# Shaping a minibinder for a DUF4065 protein

A tyrosine sits in a loop of the target, flanked by leucine and isoleucine, offering a binder an aromatic ring amid nonpolar side chains. The target is a DUF4065 domain-containing protein from Candidatus Methanomethylicales, and the binder has 65 residues.

Target sequence: MSLLKSALLPSFISFLERHGLIRREDLMREDERGFLSRLKLQKLVFLARYFGLDMGYSFSLYIHGPYSPDLARDYYSLAAAPPAEGPVNLPGAFRREEFLSFVSAPGRDEEWLEAAATAADLAEVWSLEGEGSVRELTEHLKKMKPHVARHAEGAVRETLKIVGAGARAK

Starting binder: MSKEELESQLIIDIGWDPYKIYSEEEFKEIVEKIIKKLKENGIDEEEIEEQINWMYTTHEINKSR

Backbone model:
Amino acid sequence: MSLLKSALLPSFISFLERHGLIRREDLMREDERGFLSRLKLQKLVFLARYFGLDMGYSFSLYIHGPYSPDLARDYYSLAAAPPAEGPVNLPGAFRREEFLSFVSAPGRDEEWLEAAATAADLAEVWSLEGEGSVRELTEHLKKMKPHVARHAEGAVRETLKIVGAGARAK
Amino acid sequence: MSKEELESQLIIDIGWDPYKIYSEEEFKEIVEKIIKKLKENGIDEEEIEEQINWMYTTHEINKSR
């Protein structure tokens, strides 16, 4: 097994696969489906931090939302070498059902997740919280990321609930 | 690694901070660095234009906050 920054990543990927959020074989694809699949994984790892699972990856805001190069290195490694065992226990602090409810609700595709992750990052940096900030953050997100504009208000509204409720784990 | 992932890593390496209010001179300089770096690494012109447009939009938003 290659040396991973987070030993929890294989278990998290298995968790996501079990719930239909990703397919491991897509992570290695060289086409658009592969790219979108890897973007989705980036957003899911980022968002899990707000639900008690912080695997230690460093994220920077990029045109497609928060992105972590060290996470990219790790998931390419894992996609090429299947996990040796089934899922290891994810930490008890991880609020799995709340996470799944947030990321799996109907209509929450890859672009919704990008909008939500970007909103979470901006909300933290700009110290925005609560319903009173929905309009301001939505307007900024639409300007910054027109490709996710159709999702902006909904994603902002839901994200401000998780950011204001306790901030990300770090 | 896809070209999009390479692009993001190159931008992160240069250190453009999407939350920082740059002076117009500083912003112009970092845009020029990014264009040069992306071209040197084979990122096509369309992708470079999308990145630069996003940087300008972000810069204007940051100045208006």

All structures and effects here come from a predictive model, and real binding may differ. Each trial alters the reference, the best design so far, which stays unless a variant beats it. Changed residues always belong to the binder, and the residues they contact belong to the target.

## Trial 1: Y19D and R65M

Problem: Loop residue Tyr19 touches target Leu61, Leu122 and Val125 and hydrogen-bonds to Asp121. Terminal Arg65 rests on Trp126 and His140. What do aspartate and methionine do in their places?

Solution: Predicted binding is weaker, and the model cannot place the binder reliably. Aspartate may repel Asp121, though either change could be responsible.

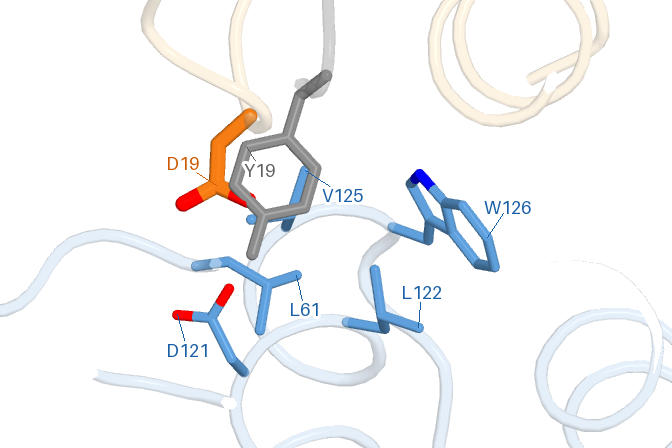
Y19D near Leu61, Asp121 and Val125, with the old side chain gray, the new orange and target residues blue. The close-ups each come from a single predicted structure, whose polar contacts are dashed; the discussion ignores those that don't recur across predictions.

## Trial 2: Y19E

Problem: What if Tyr19, the partner of target Asp121, becomes glutamate, with nothing else altered?

Solution: This change is predicted to diminish binding, leaving the pose uncertain. A negative charge probably fits poorly beside Asp121 and its nonpolar neighbours.

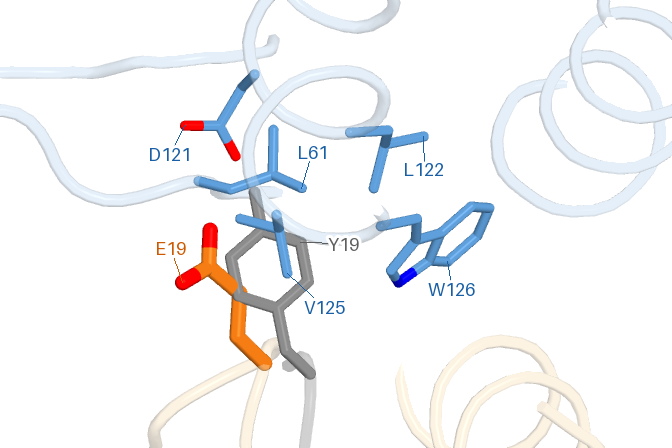
Y19E beside target Asp121, Leu122 and Val125.

## Trial 3: E5K and Q9L

Problem: In helix 1, Glu5 forms a salt bridge with target Arg38 and hydrogen-bonds to Tyr75 and Tyr76, while Gln9 touches Pro69. How do lysine and leucine compare?

Solution: The pair comes out behind in the prediction, without a dependable pose. Lysine cannot keep that salt bridge, but neither change is tested separately.

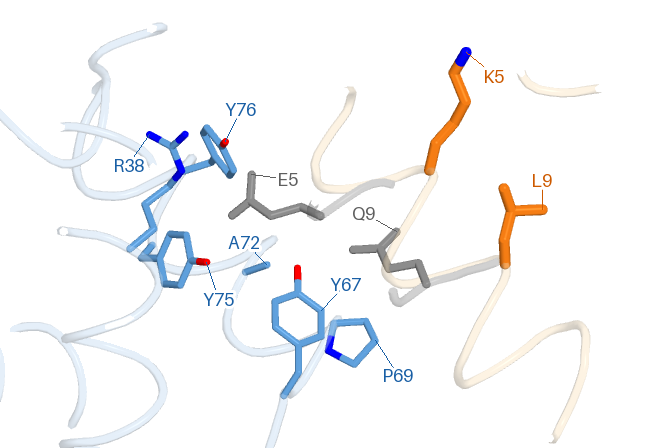
E5K and Q9L, overlaid on the earlier pose, near target Arg38 and Pro69.

## Trial 4: E5D and R65E

Problem: Glu5 pairs with target Arg38, and Arg65 lies against Trp126. What follows from shortening the first and reversing the charge of the second?

Solution: Predicted binding is weaker and the placement unclear. Aspartate may fall short of its partners, or Glu65 may repel target Glu136.

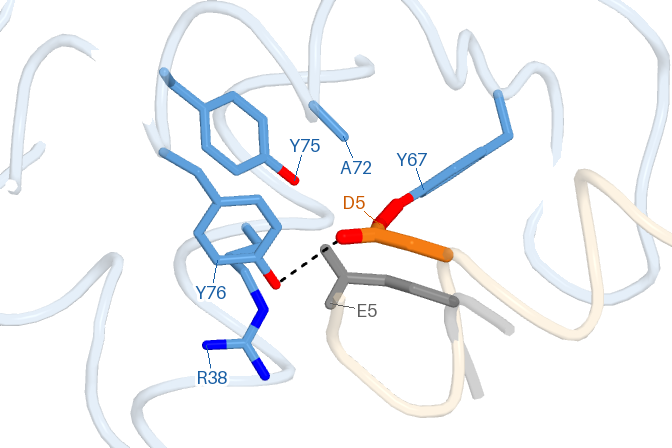
E5D near target Arg38, Tyr75 and Tyr76.

## Trial 5: S2L and I61D

Problem: Ser2, before helix 1, grazes target Phe35, Arg38 and Tyr76. Ile61, in helix 3, meets His140, Lys143 and Met144. How do leucine and aspartate fare?

Solution: They come out behind in the prediction, with no settled pose. Putting a charge against Met144 is a plausible cost, though unproven.

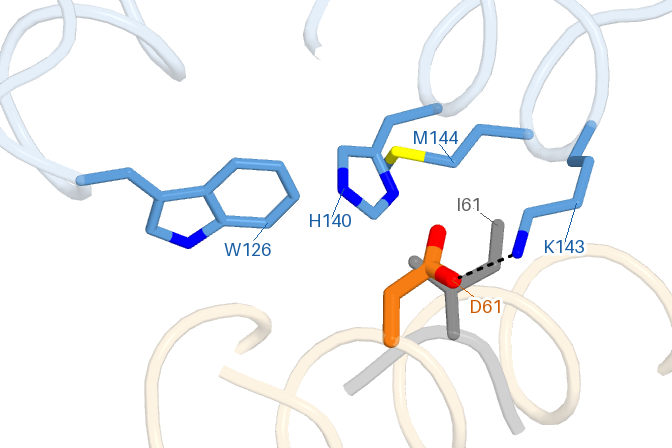
I61D near target His140, Lys143 and Met144.

## Trial 6: Y19R and E50L

Problem: Tyr19 contacts the patch around target Asp121, and Glu50 in helix 3 just brushes Ile63. What happens with arginine and leucine?

Solution: Predicted binding is about the same. Arg19 keeps only Val125, Leu50 stays marginal, and binder Glu5 loses its packing against Tyr76. The ring at 19 seems replaceable here, suggesting that charge contributes to the earlier losses.

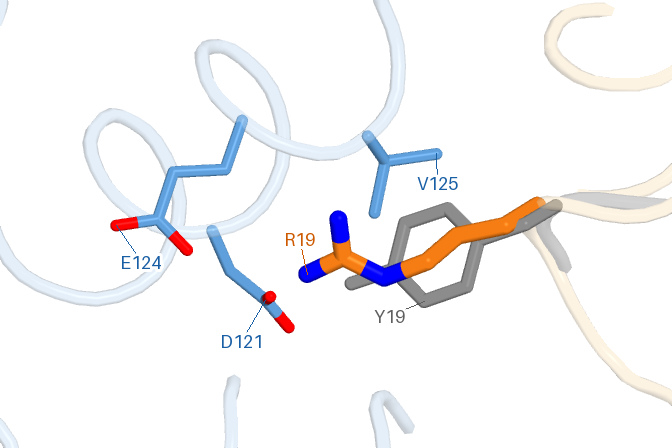
Y19R near target Asp121, Glu124 and Val125, with the old binder overlaid on the new pose.

## Trial 7: E7N and Q51A

Problem: Glu7 in helix 1 skims target Tyr62, and Gln51 in helix 3 skims Tyr62 and Ile63. What do the smaller asparagine and alanine do?

Solution: The prediction is essentially level. Asn7 has no consistent partner and Ala51 still brushes Ile63, so these light contacts probably contribute little.

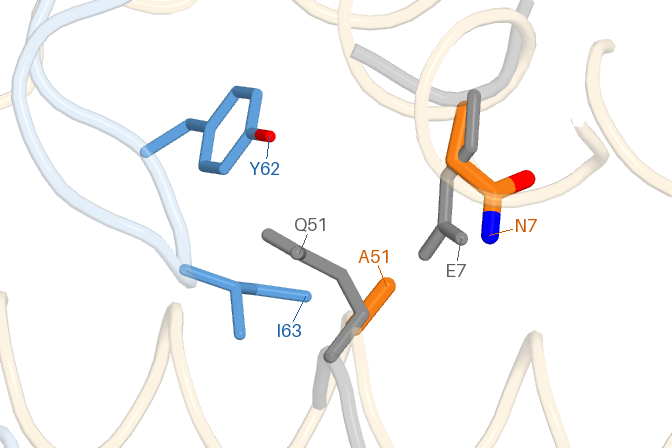
Q51A and E7N near target Tyr62 and Ile63.

## Trial 8: L6Y and W54S

Problem: Leu6 in helix 1 makes no lasting contact. Trp54 in helix 3 lies against target Leu61, Tyr62 and Ile63 and hydrogen-bonds to the Met144 backbone. How do tyrosine and serine compare?

Solution: Predicted binding is weaker, with an unreliable pose. Serine is probably too small and polar to cover this surface.

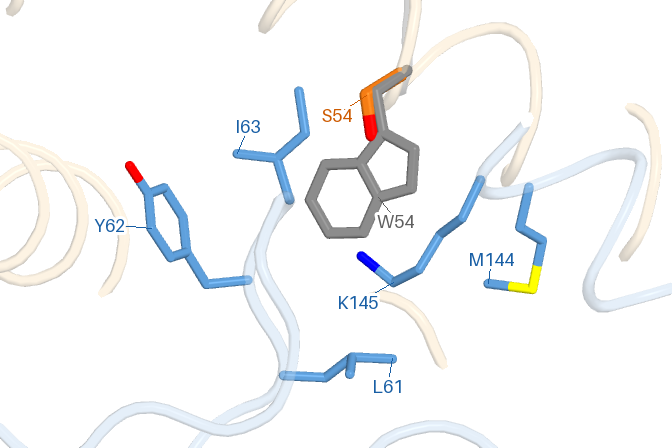
W54S, overlaid on the earlier pose, near target Leu61, Tyr62 and Ile63.

## Trial 9: W54F

Problem: Trp54 spans the target's Tyr62 loop and Met144. What does phenylalanine, a smaller ring with no hydrogen-bond donor, do there?

Solution: It is predicted to boost binding, and W54F enters the reference. Phe54 keeps the loop contacts and trades the hydrogen bond for packing against Met144, which binder Thr57 now also touches. Nonpolar fit appears to matter more than that bond.

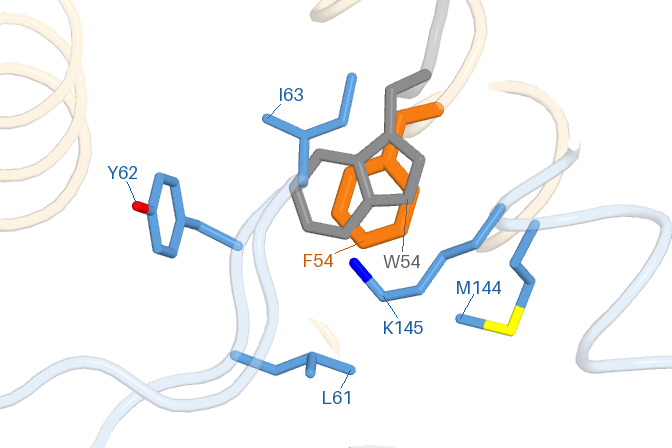
W54F among target Leu61, Tyr62, Ile63 and Met144.

## Trial 10: E4D and F54S

Problem: Glu4 in helix 1 now touches target Phe35 and His64, while Phe54 bridges the loop and Met144. What if they shrink to aspartate and serine?

Solution: Predicted binding is far weaker, and no clear pose emerges. Losing the ring is the likely cause, echoing trial 8.

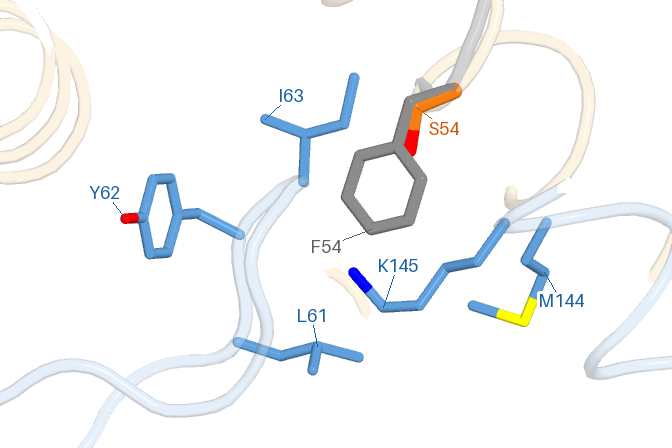
F54S, overlaid on the earlier pose, near target Tyr62, Ile63 and Met144.

## Trial 11: E4D

Problem: What does aspartate alone do in place of Glu4, against target Phe35 and His64?

Solution: Predicted binding hardly moves. Asp4 retains Phe35 but loses His64, and binder Phe54 slips off Leu61. This points to F54S as the main cost in trial 10.

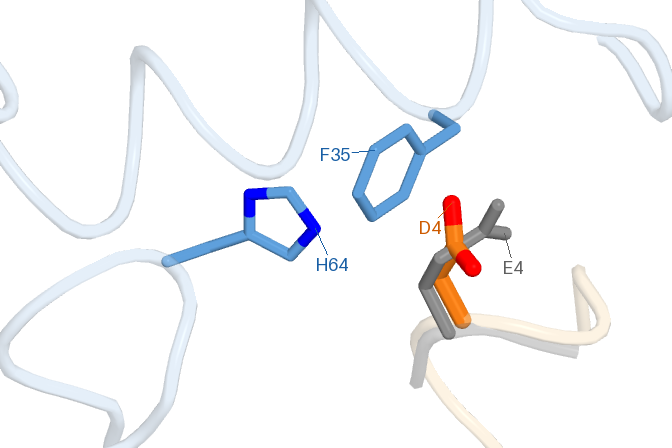
E4D beside target Phe35 and His64.

## Trial 12: E4D and Y19E

Problem: Glu4 touches target Phe35 and His64, and Tyr19 contacts Leu61, Asp121 and Val125. How do aspartate and glutamate fare together?

Solution: The variant comes out far behind in the prediction, its placement uncertain. Since E4D alone is neutral, an acid beside Asp121 is again the suspect.

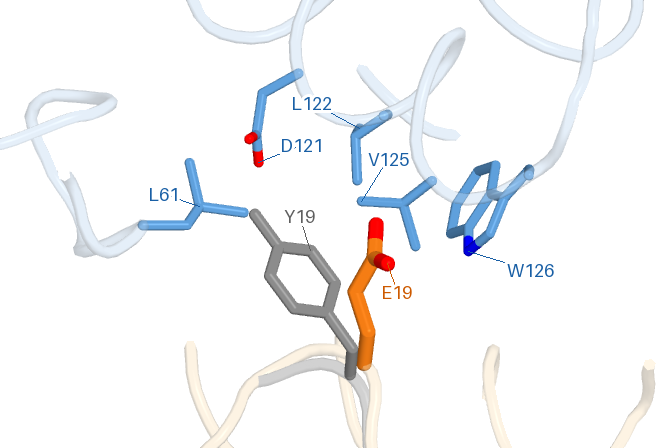
Y19E, overlaid on the earlier pose, near target Leu61, Asp121 and Val125.

## Trial 13: I61H and R65H

Problem: Ile61 sits against target Trp126, His140 and Met144. Arg65 touches Trp126 and forms a salt bridge with Glu136. What if both become histidine?

Solution: The changes are predicted to diminish binding sharply, with no trustworthy pose. Histidine is more polar than isoleucine and, unlike arginine, mostly uncharged, so both sites could suffer.

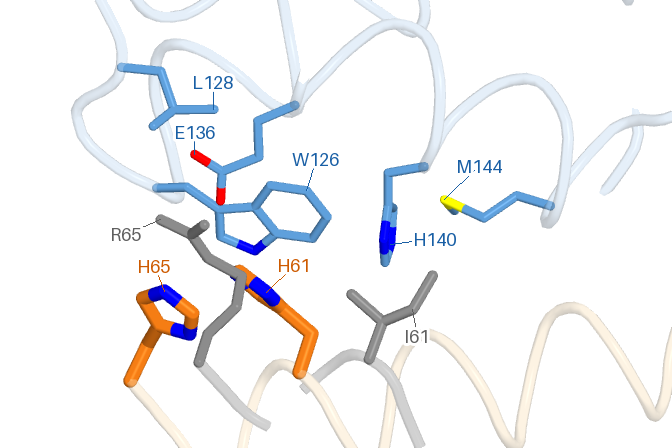
I61H and R65H near target Trp126, Glu136, His140 and Met144.

## Trial 14: E5K and T57I

Problem: Glu5 still pairs with target Arg38, Tyr75 and Tyr76, and Thr57 in helix 3 touches Lys143 and Met144. What do lysine and isoleucine bring?

Solution: Predicted binding is stronger, and both changes join the reference. Lys5 lies along Tyr67, Pro69, Ala72 and Arg73, with a backbone hydrogen bond to Tyr67. Binder Glu4 takes over the Arg38 salt bridge, and binder Ser2 hydrogen-bonds to Tyr76. Ile57 keeps threonine's partners with a greasier side chain. Either change may help, and trial 3 suggests that lysine's effect depends on context.

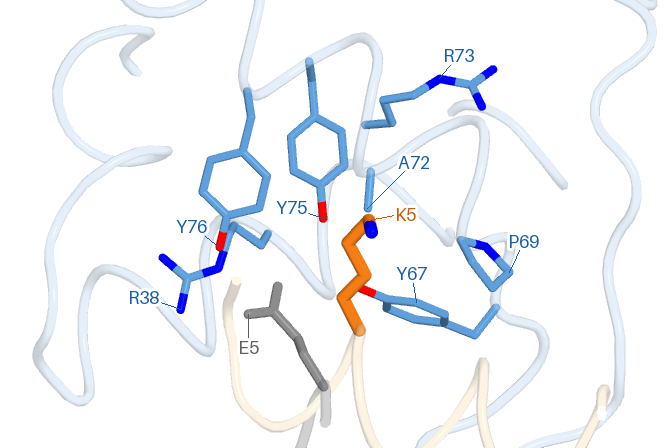
E5K near target Arg38, Tyr67, Pro69 and Ala72.

## Trial 15: S8A and T58L

Problem: Ser8 in helix 1 touches target Tyr67, while Thr58 in helix 3 hardly reaches Met144. How do alanine and leucine compare?

Solution: The pair comes out far ahead in the prediction and becomes part of the reference. Ala8 nestles against Tyr62 and Tyr67, and Leu58 reaches Trp126 and Met144. Binder Glu4 gains Leu39 and a backbone hydrogen bond to Tyr62, and binder Glu47 bonds to His64, although Lys5 loses its backbone bond. Both new residues are nonpolar and favor helices, which may explain the joint gain.

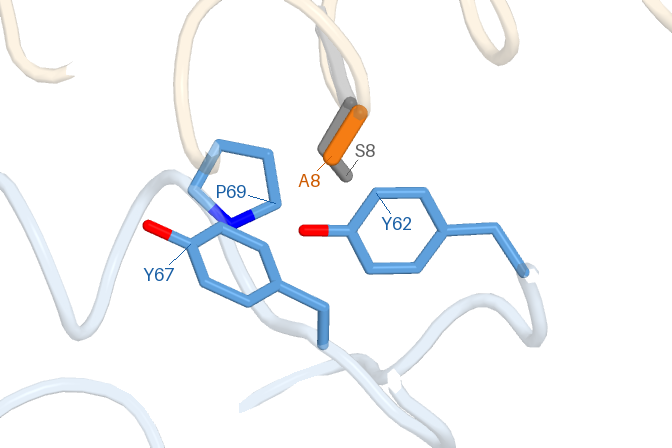
S8A near target Tyr62, Tyr67 and Pro69.

## Trial 16: P18L and R65K

Problem: Loop residue Pro18 touches target Leu61. Arg65 rests on Trp126, hydrogen-bonds to its backbone and pairs with Glu136. What do leucine and lysine do?

Solution: Predicted binding is much weaker, and the pose is in doubt. Lysine keeps the charge but lacks arginine's flat, branched tip, and removing proline may loosen the loop. Either could be responsible.

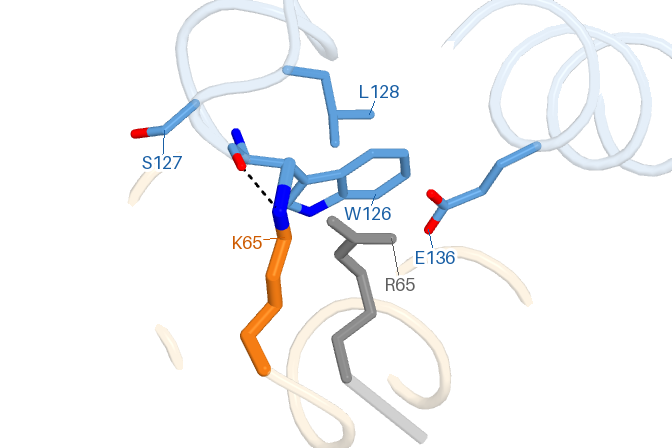
R65K near target Trp126 and Glu136.

## Trial 17: E4M and L58M

Problem: Glu4 contacts target Phe35, Leu39, Tyr62 and Tyr67 and pairs with Arg38. Leu58 lies against Trp126 and Met144. What if both become methionine?

Solution: This is predicted to diminish binding greatly. Met4 keeps only Phe35, and binder Lys5 leaves Tyr67, Pro69 and Ala72 for Tyr76. Met58 holds its contacts and adds Leu122, so the lost salt bridge at 4 is the likelier cause.

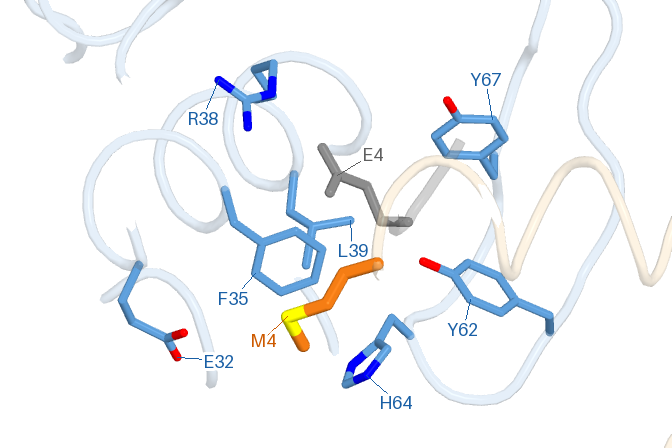
E4M near target Phe35, Arg38, Leu39 and Tyr67.

## The final design

The best design, from trial 15, carries E5K, S8A, W54F, T57I and T58L. It comes out far ahead of the start in the prediction, with a confidently modelled interface.

Final binder: MSKEKLEAQLIIDIGWDPYKIYSEEEFKEIVEKIIKKLKENGIDEEEIEEQINFMYILHEINKSR

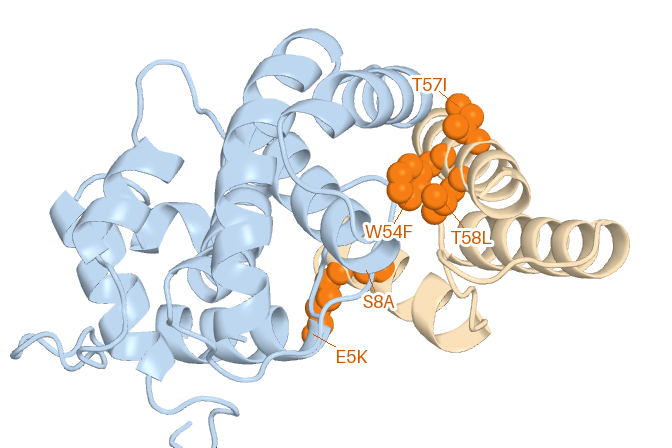
The final complex, with the target pale blue, the binder pale orange and changed side chains as orange spheres.

## What this target wants

The predictions favor a nonpolar face on binder helix 3. Phenylalanine at 54 covers target Leu61, Tyr62 and Ile63, while Ile57, Leu58 and Ile61 gather around Met144, the last two also reaching Trp126. Only the gain from W54F is isolated.

On helix 1, they favor alanine at 8 against target Tyr62 and Tyr67, and lysine at 5 alongside an acid at 4 that pairs with Arg38. In the loops, they favor keeping Pro18 against Leu61, Tyr19 beside Asp121, and Arg65 between Trp126 and Glu136.

The predictions argue against acids at 19 and serine at 54. With less certainty, since these changes come in pairs, they also disfavor polar residues at 61, methionine at 4 and any tested replacement for Arg65.